# Side-chain replacements in a minibinder against an integron-associated effector binding protein

The target was a bacterial integron-associated effector binding protein domain-containing protein.

Target sequence: MKLYVNEIVRTNNFEDDDIMNKILGMWDTFYKNNDDYKGKVYAIYHDYESDYKGDYSLALCTEDISADKFFEVDFANSIEYKCSGKDEIANVWKRIWEDEEENKIQRKYDIDCEEYKEDGSVVIHLF

Starting binder: SEEEFLKILIQALPALIQYFAYDVFRKGDNMSREEIMKELEEEVKKFAEEMIKEYEERERRRKQ

All structures and binding outcomes described here were computed, not measured.

## The first helix and neighbouring positions

The first step gave the binder arginine in place of Gln11, threonine in place of Ala15, methionine in place of Gln18 and lysine in place of Leu40. Predicted affinity fell sharply. Position 18 lost hydrogen bonds to target Tyr45 and Glu114, and position 40 its hydrophobic contacts with target Met20 and Leu24, although no single cause was isolated. The starting binder remained the working design.

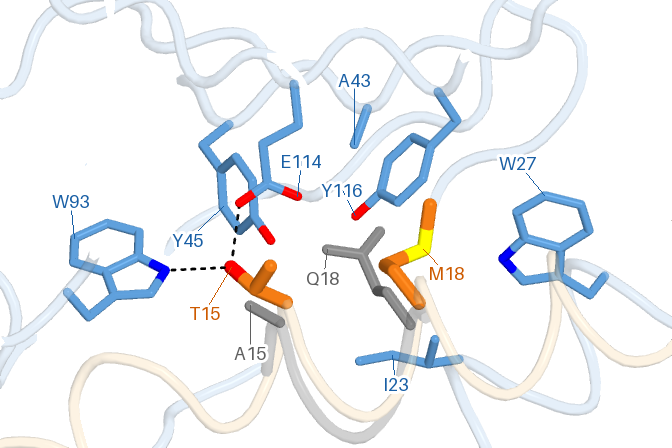
Methionine at 18 and threonine at 15 near target Trp27, Trp93 and Glu114, with old side chains gray, new ones orange and target residues blue. Here and below, any dashes link polar atoms that lie close in one sampled model; the text counts only contacts that most of the models share.

Phenylalanine in place of Ile10 and histidine in place of Arg58 left predicted affinity about the same. Phe10 still lay against target Asn13 and Phe14. His58 gave up both an attraction to target Glu98 and a repulsion from Lys94, which may have cancelled out.

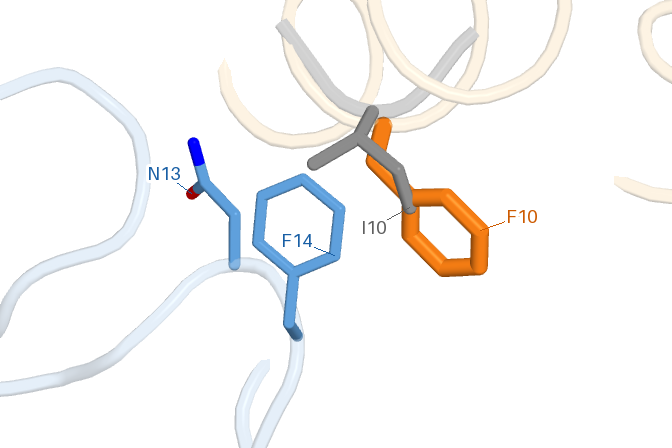
Phenylalanine at 10 beside target Asn13 and Phe14.

With aspartate in place of Gln11 and glycine in place of Ile17, the binder was predicted to bind more weakly. Asp11 formed a salt bridge with target Arg107 but left Tyr52. Glycine removed most packing against target Met20 and Ile23 and may also have destabilized the helix.

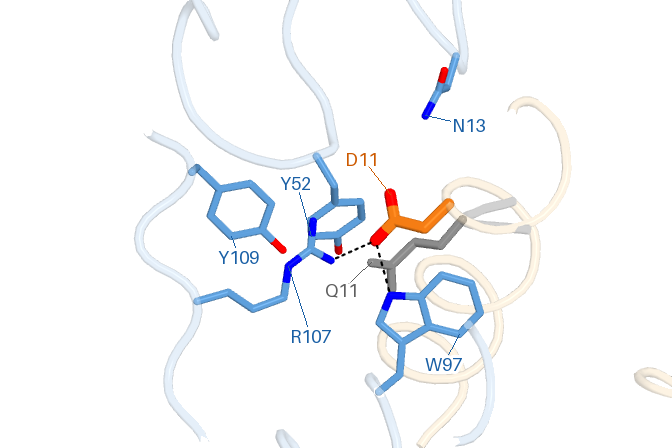
Aspartate at 11 near target Tyr52 and Arg107.

Tryptophan in place of Ile8 and tyrosine in place of Gln18 decreased predicted affinity. Trp8 kept the same partners. Tyr18 reached target Met26 and Ala43 but lost the hydrogen bonds to Tyr45 and Glu114. Binder Ala21 and Phe25 left target Leu24, suggesting that the added bulk displaced the helix.

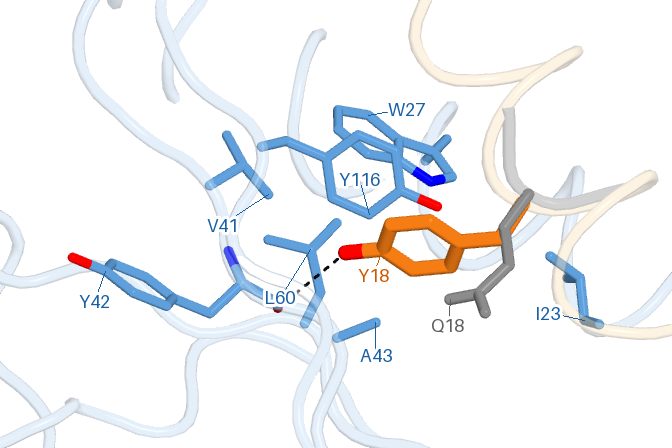
Tyrosine at 18 among target Ile23, Trp27 and Tyr42.

Next came leucine in place of Ile10, methionine in place of Pro14, lysine in place of Arg26 and aspartate in place of Glu54. Predicted affinity held steady. Met14 exchanged target Asn13 for the hydrophobic Ile19 and Ile23, while the other replacements preserved their chemistry and main partners.

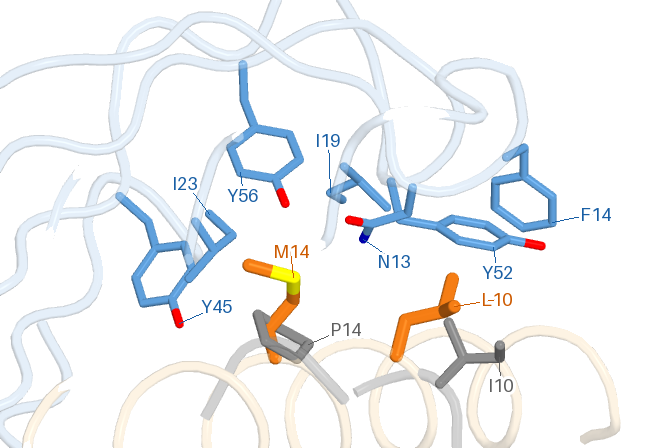
Methionine at 14 and leucine at 10 near target Phe14, Ile19 and Tyr45.

Valine in place of Ala15 and leucine in place of Gln18 lowered predicted affinity. Val15 gained no partners, and Leu18 could not hydrogen-bond to target Tyr45 or Glu114, possibly leaving those polar groups unsatisfied.

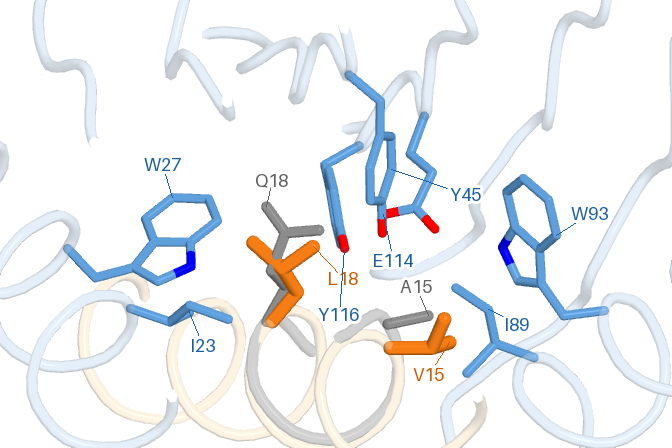
Leucine at 18 and valine at 15 near target Tyr45, Trp93 and Glu114.

A variant with tyrosine in place of Glu4, valine in place of Ala12, isoleucine in place of Pro14 and tryptophan in place of Arg26 was predicted to bind more weakly. Each new side chain gained partners, but binder Ile8 lost target Lys94 and binder Gln11 lost target Tyr52. The contacts offered no clear explanation.

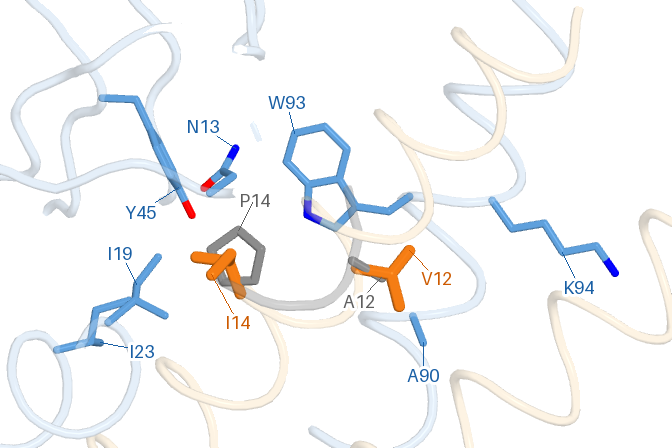
Isoleucine at 14 and valine at 12 near target Ile19, Ala90 and Trp93.

## The aromatic contacts and the interface rim

Glutamate in place of Lys7, threonine in place of Ile8, serine in place of Tyr19 and histidine in place of Tyr22 made little difference to predicted affinity. Ser19 lost target Tyr116, Gly120 and Val122. Glu7 may have compensated through a hydrogen bond to target Tyr52 and a salt bridge with Lys53.

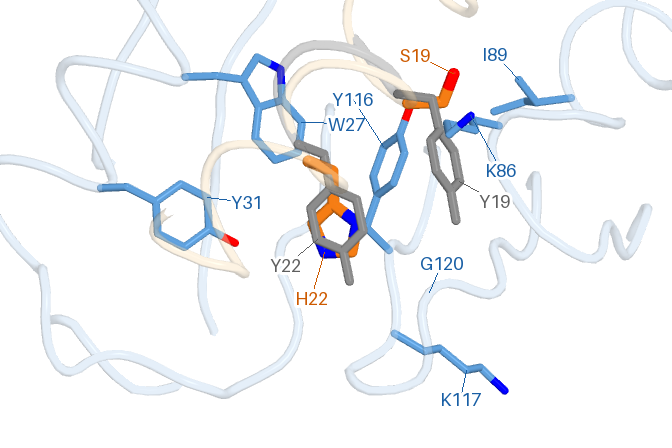
Serine at 19 and histidine at 22 near target Trp27, Ile89 and Tyr116.

With tryptophan in place of Gln18, isoleucine in place of Tyr22, asparagine in place of Arg33 and alanine in place of Met37, predicted affinity decreased greatly. Trp18 reached target Leu60, but polar bonds to target Asn21, Asp28, Tyr45, Glu114 and Lys117 disappeared, and Ala37 only grazed target Met20 and Leu24. These losses probably outweighed the new packing.

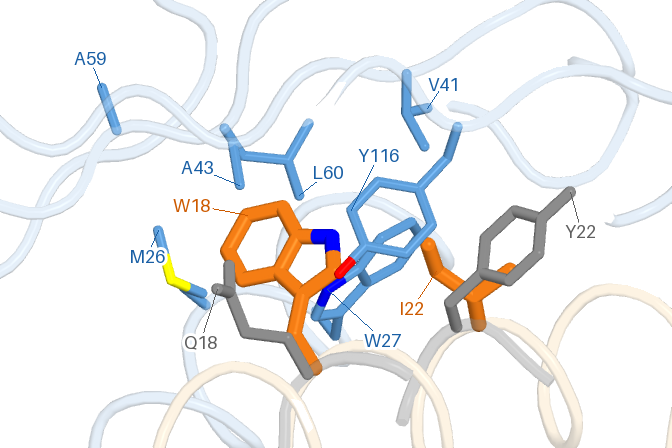
Tryptophan at 18 and isoleucine at 22 near target Trp27, Leu60 and Tyr116.

Tyrosine in place of Arg26 and tryptophan in place of Glu41 weakened predicted binding. Both kept their partners, and Tyr26 added target Lys38. However, binder Ala21 and Phe25 again left target Leu24, perhaps reflecting a poorer overall fit.

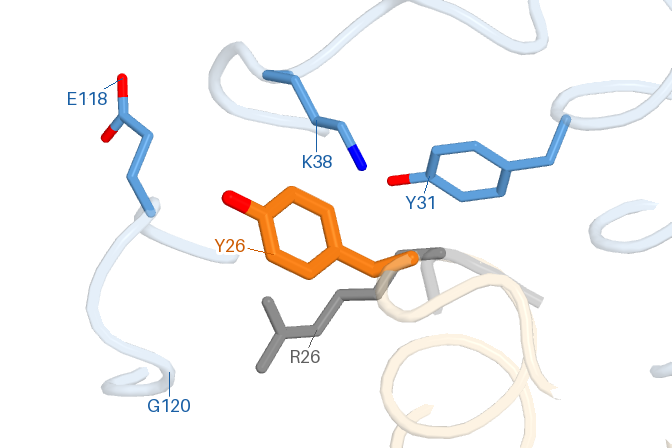
Tyrosine at 26 beside target Tyr31 and Lys38.

The next step put threonine in place of Ile8 and methionine in place of Val44, and predicted affinity fell. Met44 settled against target Met20, which apparently did not offset losses such as the contact between position 8 and target Trp97.

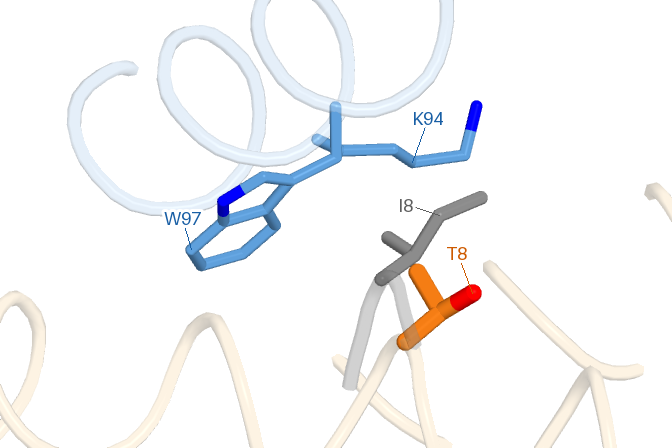
Threonine at 8 near target Lys94 and Trp97.

## The region around target Tyr45, Tyr52 and Trp93

Alanine in place of Pro14, arginine in place of Ala15, glutamate in place of Gln18 and glutamine in place of Arg33 left predicted affinity essentially unchanged. Arg15 hydrogen-bonded to target Tyr45 and Tyr56. That gain may have been offset by Glu18 approaching the like-charged target Glu114 and by Gln33 disengaging. The starting binder was still the working design.

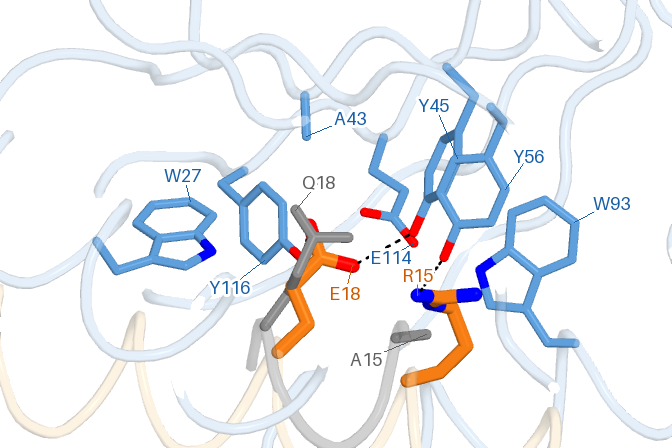
Glutamate at 18 and arginine at 15 near target Tyr45, Tyr56 and Glu114.

With isoleucine in place of Pro14 and lysine in place of Ala15, the binder was predicted to bind more tightly. Ile14 met target Ile19, while Lys15 lay along target Trp93 and Trp97 and hydrogen-bonded to Tyr45. Lysine's hydrocarbon stem and charged tip plausibly suited this aromatic, partly polar site, and removing proline may have steadied the helix. Both replacements entered the working design.

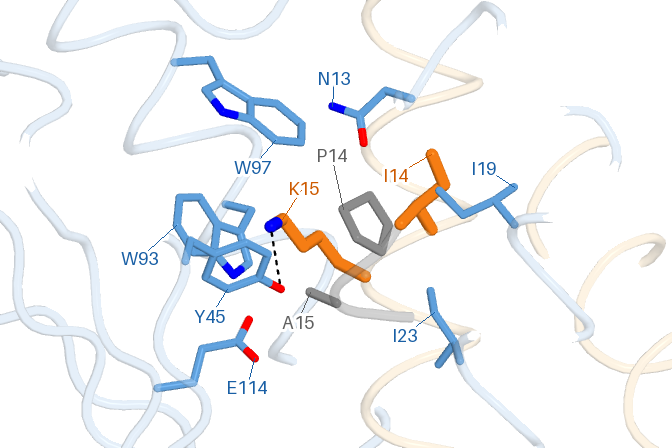
Lysine at 15 and isoleucine at 14 near target Ile19, Tyr45 and Trp93.

Tyrosine in place of Lys7 and leucine in place of Phe20 had no clear effect on predicted affinity and were not kept. Tyr7 added target Tyr52 and removed a like-charge pairing with Lys53, while Leu20 reached target Lys86. Why this brought no benefit was unclear.

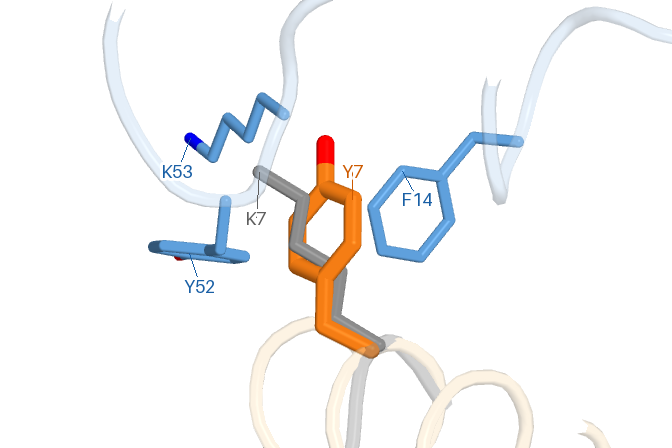
Tyrosine at 7 beside target Phe14, Tyr52 and Lys53.

Methionine in place of Gln11, arginine in place of Lys15, tyrosine in place of Phe25 and tryptophan in place of Phe47 decreased predicted affinity. Arg15 gained a salt bridge with target Glu114, and Trp47 a hydrogen bond to target Asn91. These contacts did not explain the decline, though binder Gln18 lost its hydrogen bond to target Trp27.

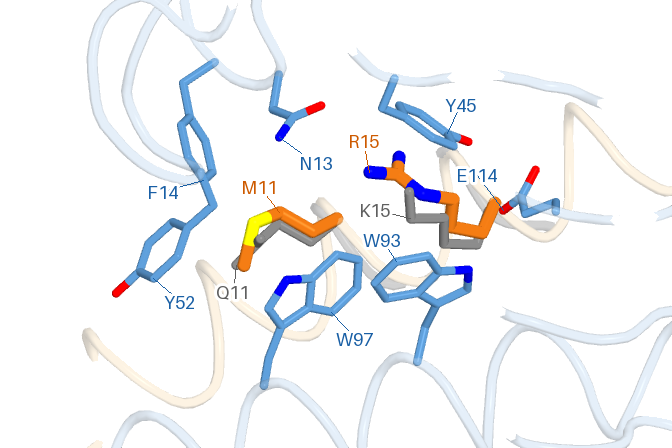
Arginine at 15 and methionine at 11 near target Tyr52, Trp97 and Glu114.

Methionine in place of Gln11 and tyrosine in place of Phe25 were then combined with methionine in place of Gln18 and glutamine in place of Val44. Predicted affinity rose, and the working design took all four. Met18 traded hydrogen bonds for packing among target Ile23, Trp27 and Leu58. Met11 added target Asn13, Tyr25 kept its partners and Gln44 only brushed target Met20. Unlike in the first step, Lys15 was present to engage target Tyr45 and Glu114, which may have freed position 18 to be hydrophobic.

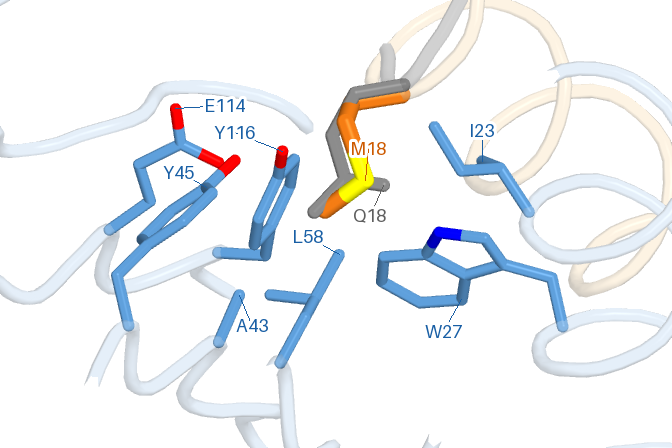
Methionine at 18 among target Ile23, Trp27 and Leu58.

## The middle of the first helix and its flanks

Serine in place of Ala12, glycine in place of Lys15, serine in place of Tyr19 and phenylalanine in place of Tyr25 gave a variant predicted to bind far more weakly. Gly15 lost the bonds to target Tyr45 and Glu114 and most tryptophan packing, while Ser19 lost target Tyr116, Gly120 and Val122. Since an earlier combination had tolerated Ser19, the missing lysine was the likelier cause.

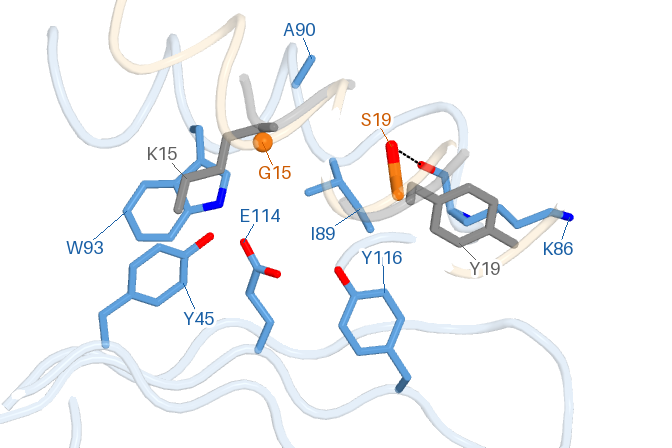
Serine at 19 and glycine at 15 near target Trp93, Glu114 and Tyr116.

With valine in place of Ile8, arginine in place of Lys15, tyrosine in place of Ala21 and tryptophan in place of Tyr22, predicted affinity fell steeply. Here Arg15 made neither of lysine's polar bonds to target Tyr45 and Glu114. The larger side chains at 21 and 22 may also have crowded target Trp27.

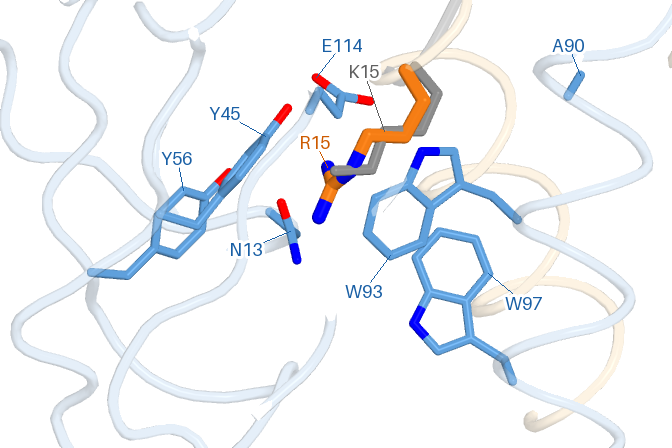
Arginine at 15 near target Tyr45, Trp93 and Glu114.

Alanine in place of Leu16 and alanine in place of Ile36 reduced predicted affinity. Position 16 lost target Ala90, and position 36 its marginal contact with target Leu24. The larger residues may also have supported the binder's own fold.

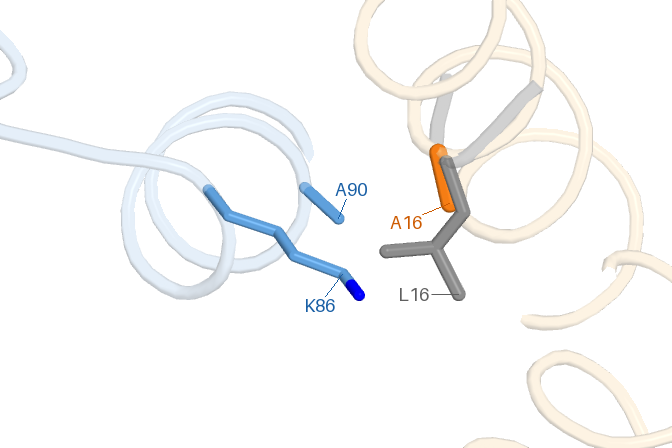
Alanine at 16 near target Lys86 and Ala90.

## The whole interface

The best design carried Met11, Ile14, Lys15, Met18, Tyr25 and Gln44. It was predicted to bind far more tightly than the starting binder, through a confidently modelled interface.

Final binder: SEEEFLKILIMALIKLIMYFAYDVYRKGDNMSREEIMKELEEEQKKFAEEMIKEYEERERRRKQ

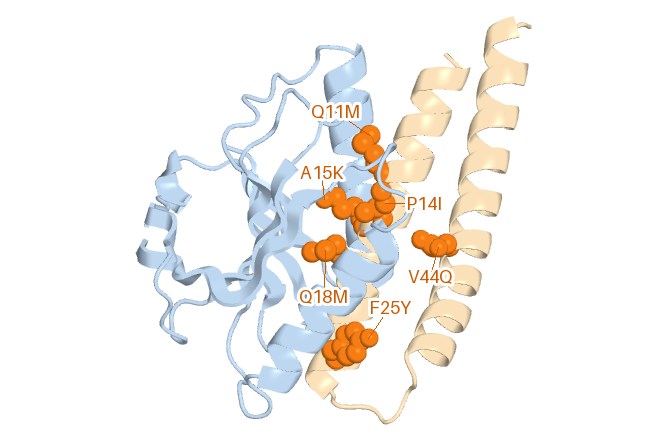
The final complex, with the target pale blue, the binder pale orange and side chains that differ from the start as orange spheres.

The predictions favored a helix with lysine at 15, lying against target Trp93 and Trp97 and bonding to Tyr45 and Glu114. Alongside it, they favored flexible, hydrophobic methionine at 18 against target Ile23, Trp27 and Leu58. Nonpolar side chains at binder positions 8, 11, 14, 16 and 17 and aromatic rings at 19, 22 and 25 extended the interface, while binder Arg33, Met37 and Leu40 covered the target helix from Met20 to Asp28.

Because replacements came in groups, individual contributions remained inferences. The predictions disfavored combinations with aromatic rings at 18, glycine at 15 or 17, arginine in place of Lys15, or hydrophobic residues trimmed to alanine. They also argued against making position 18 nonpolar without a side chain such as lysine to satisfy both Tyr45 and Glu114 on the target.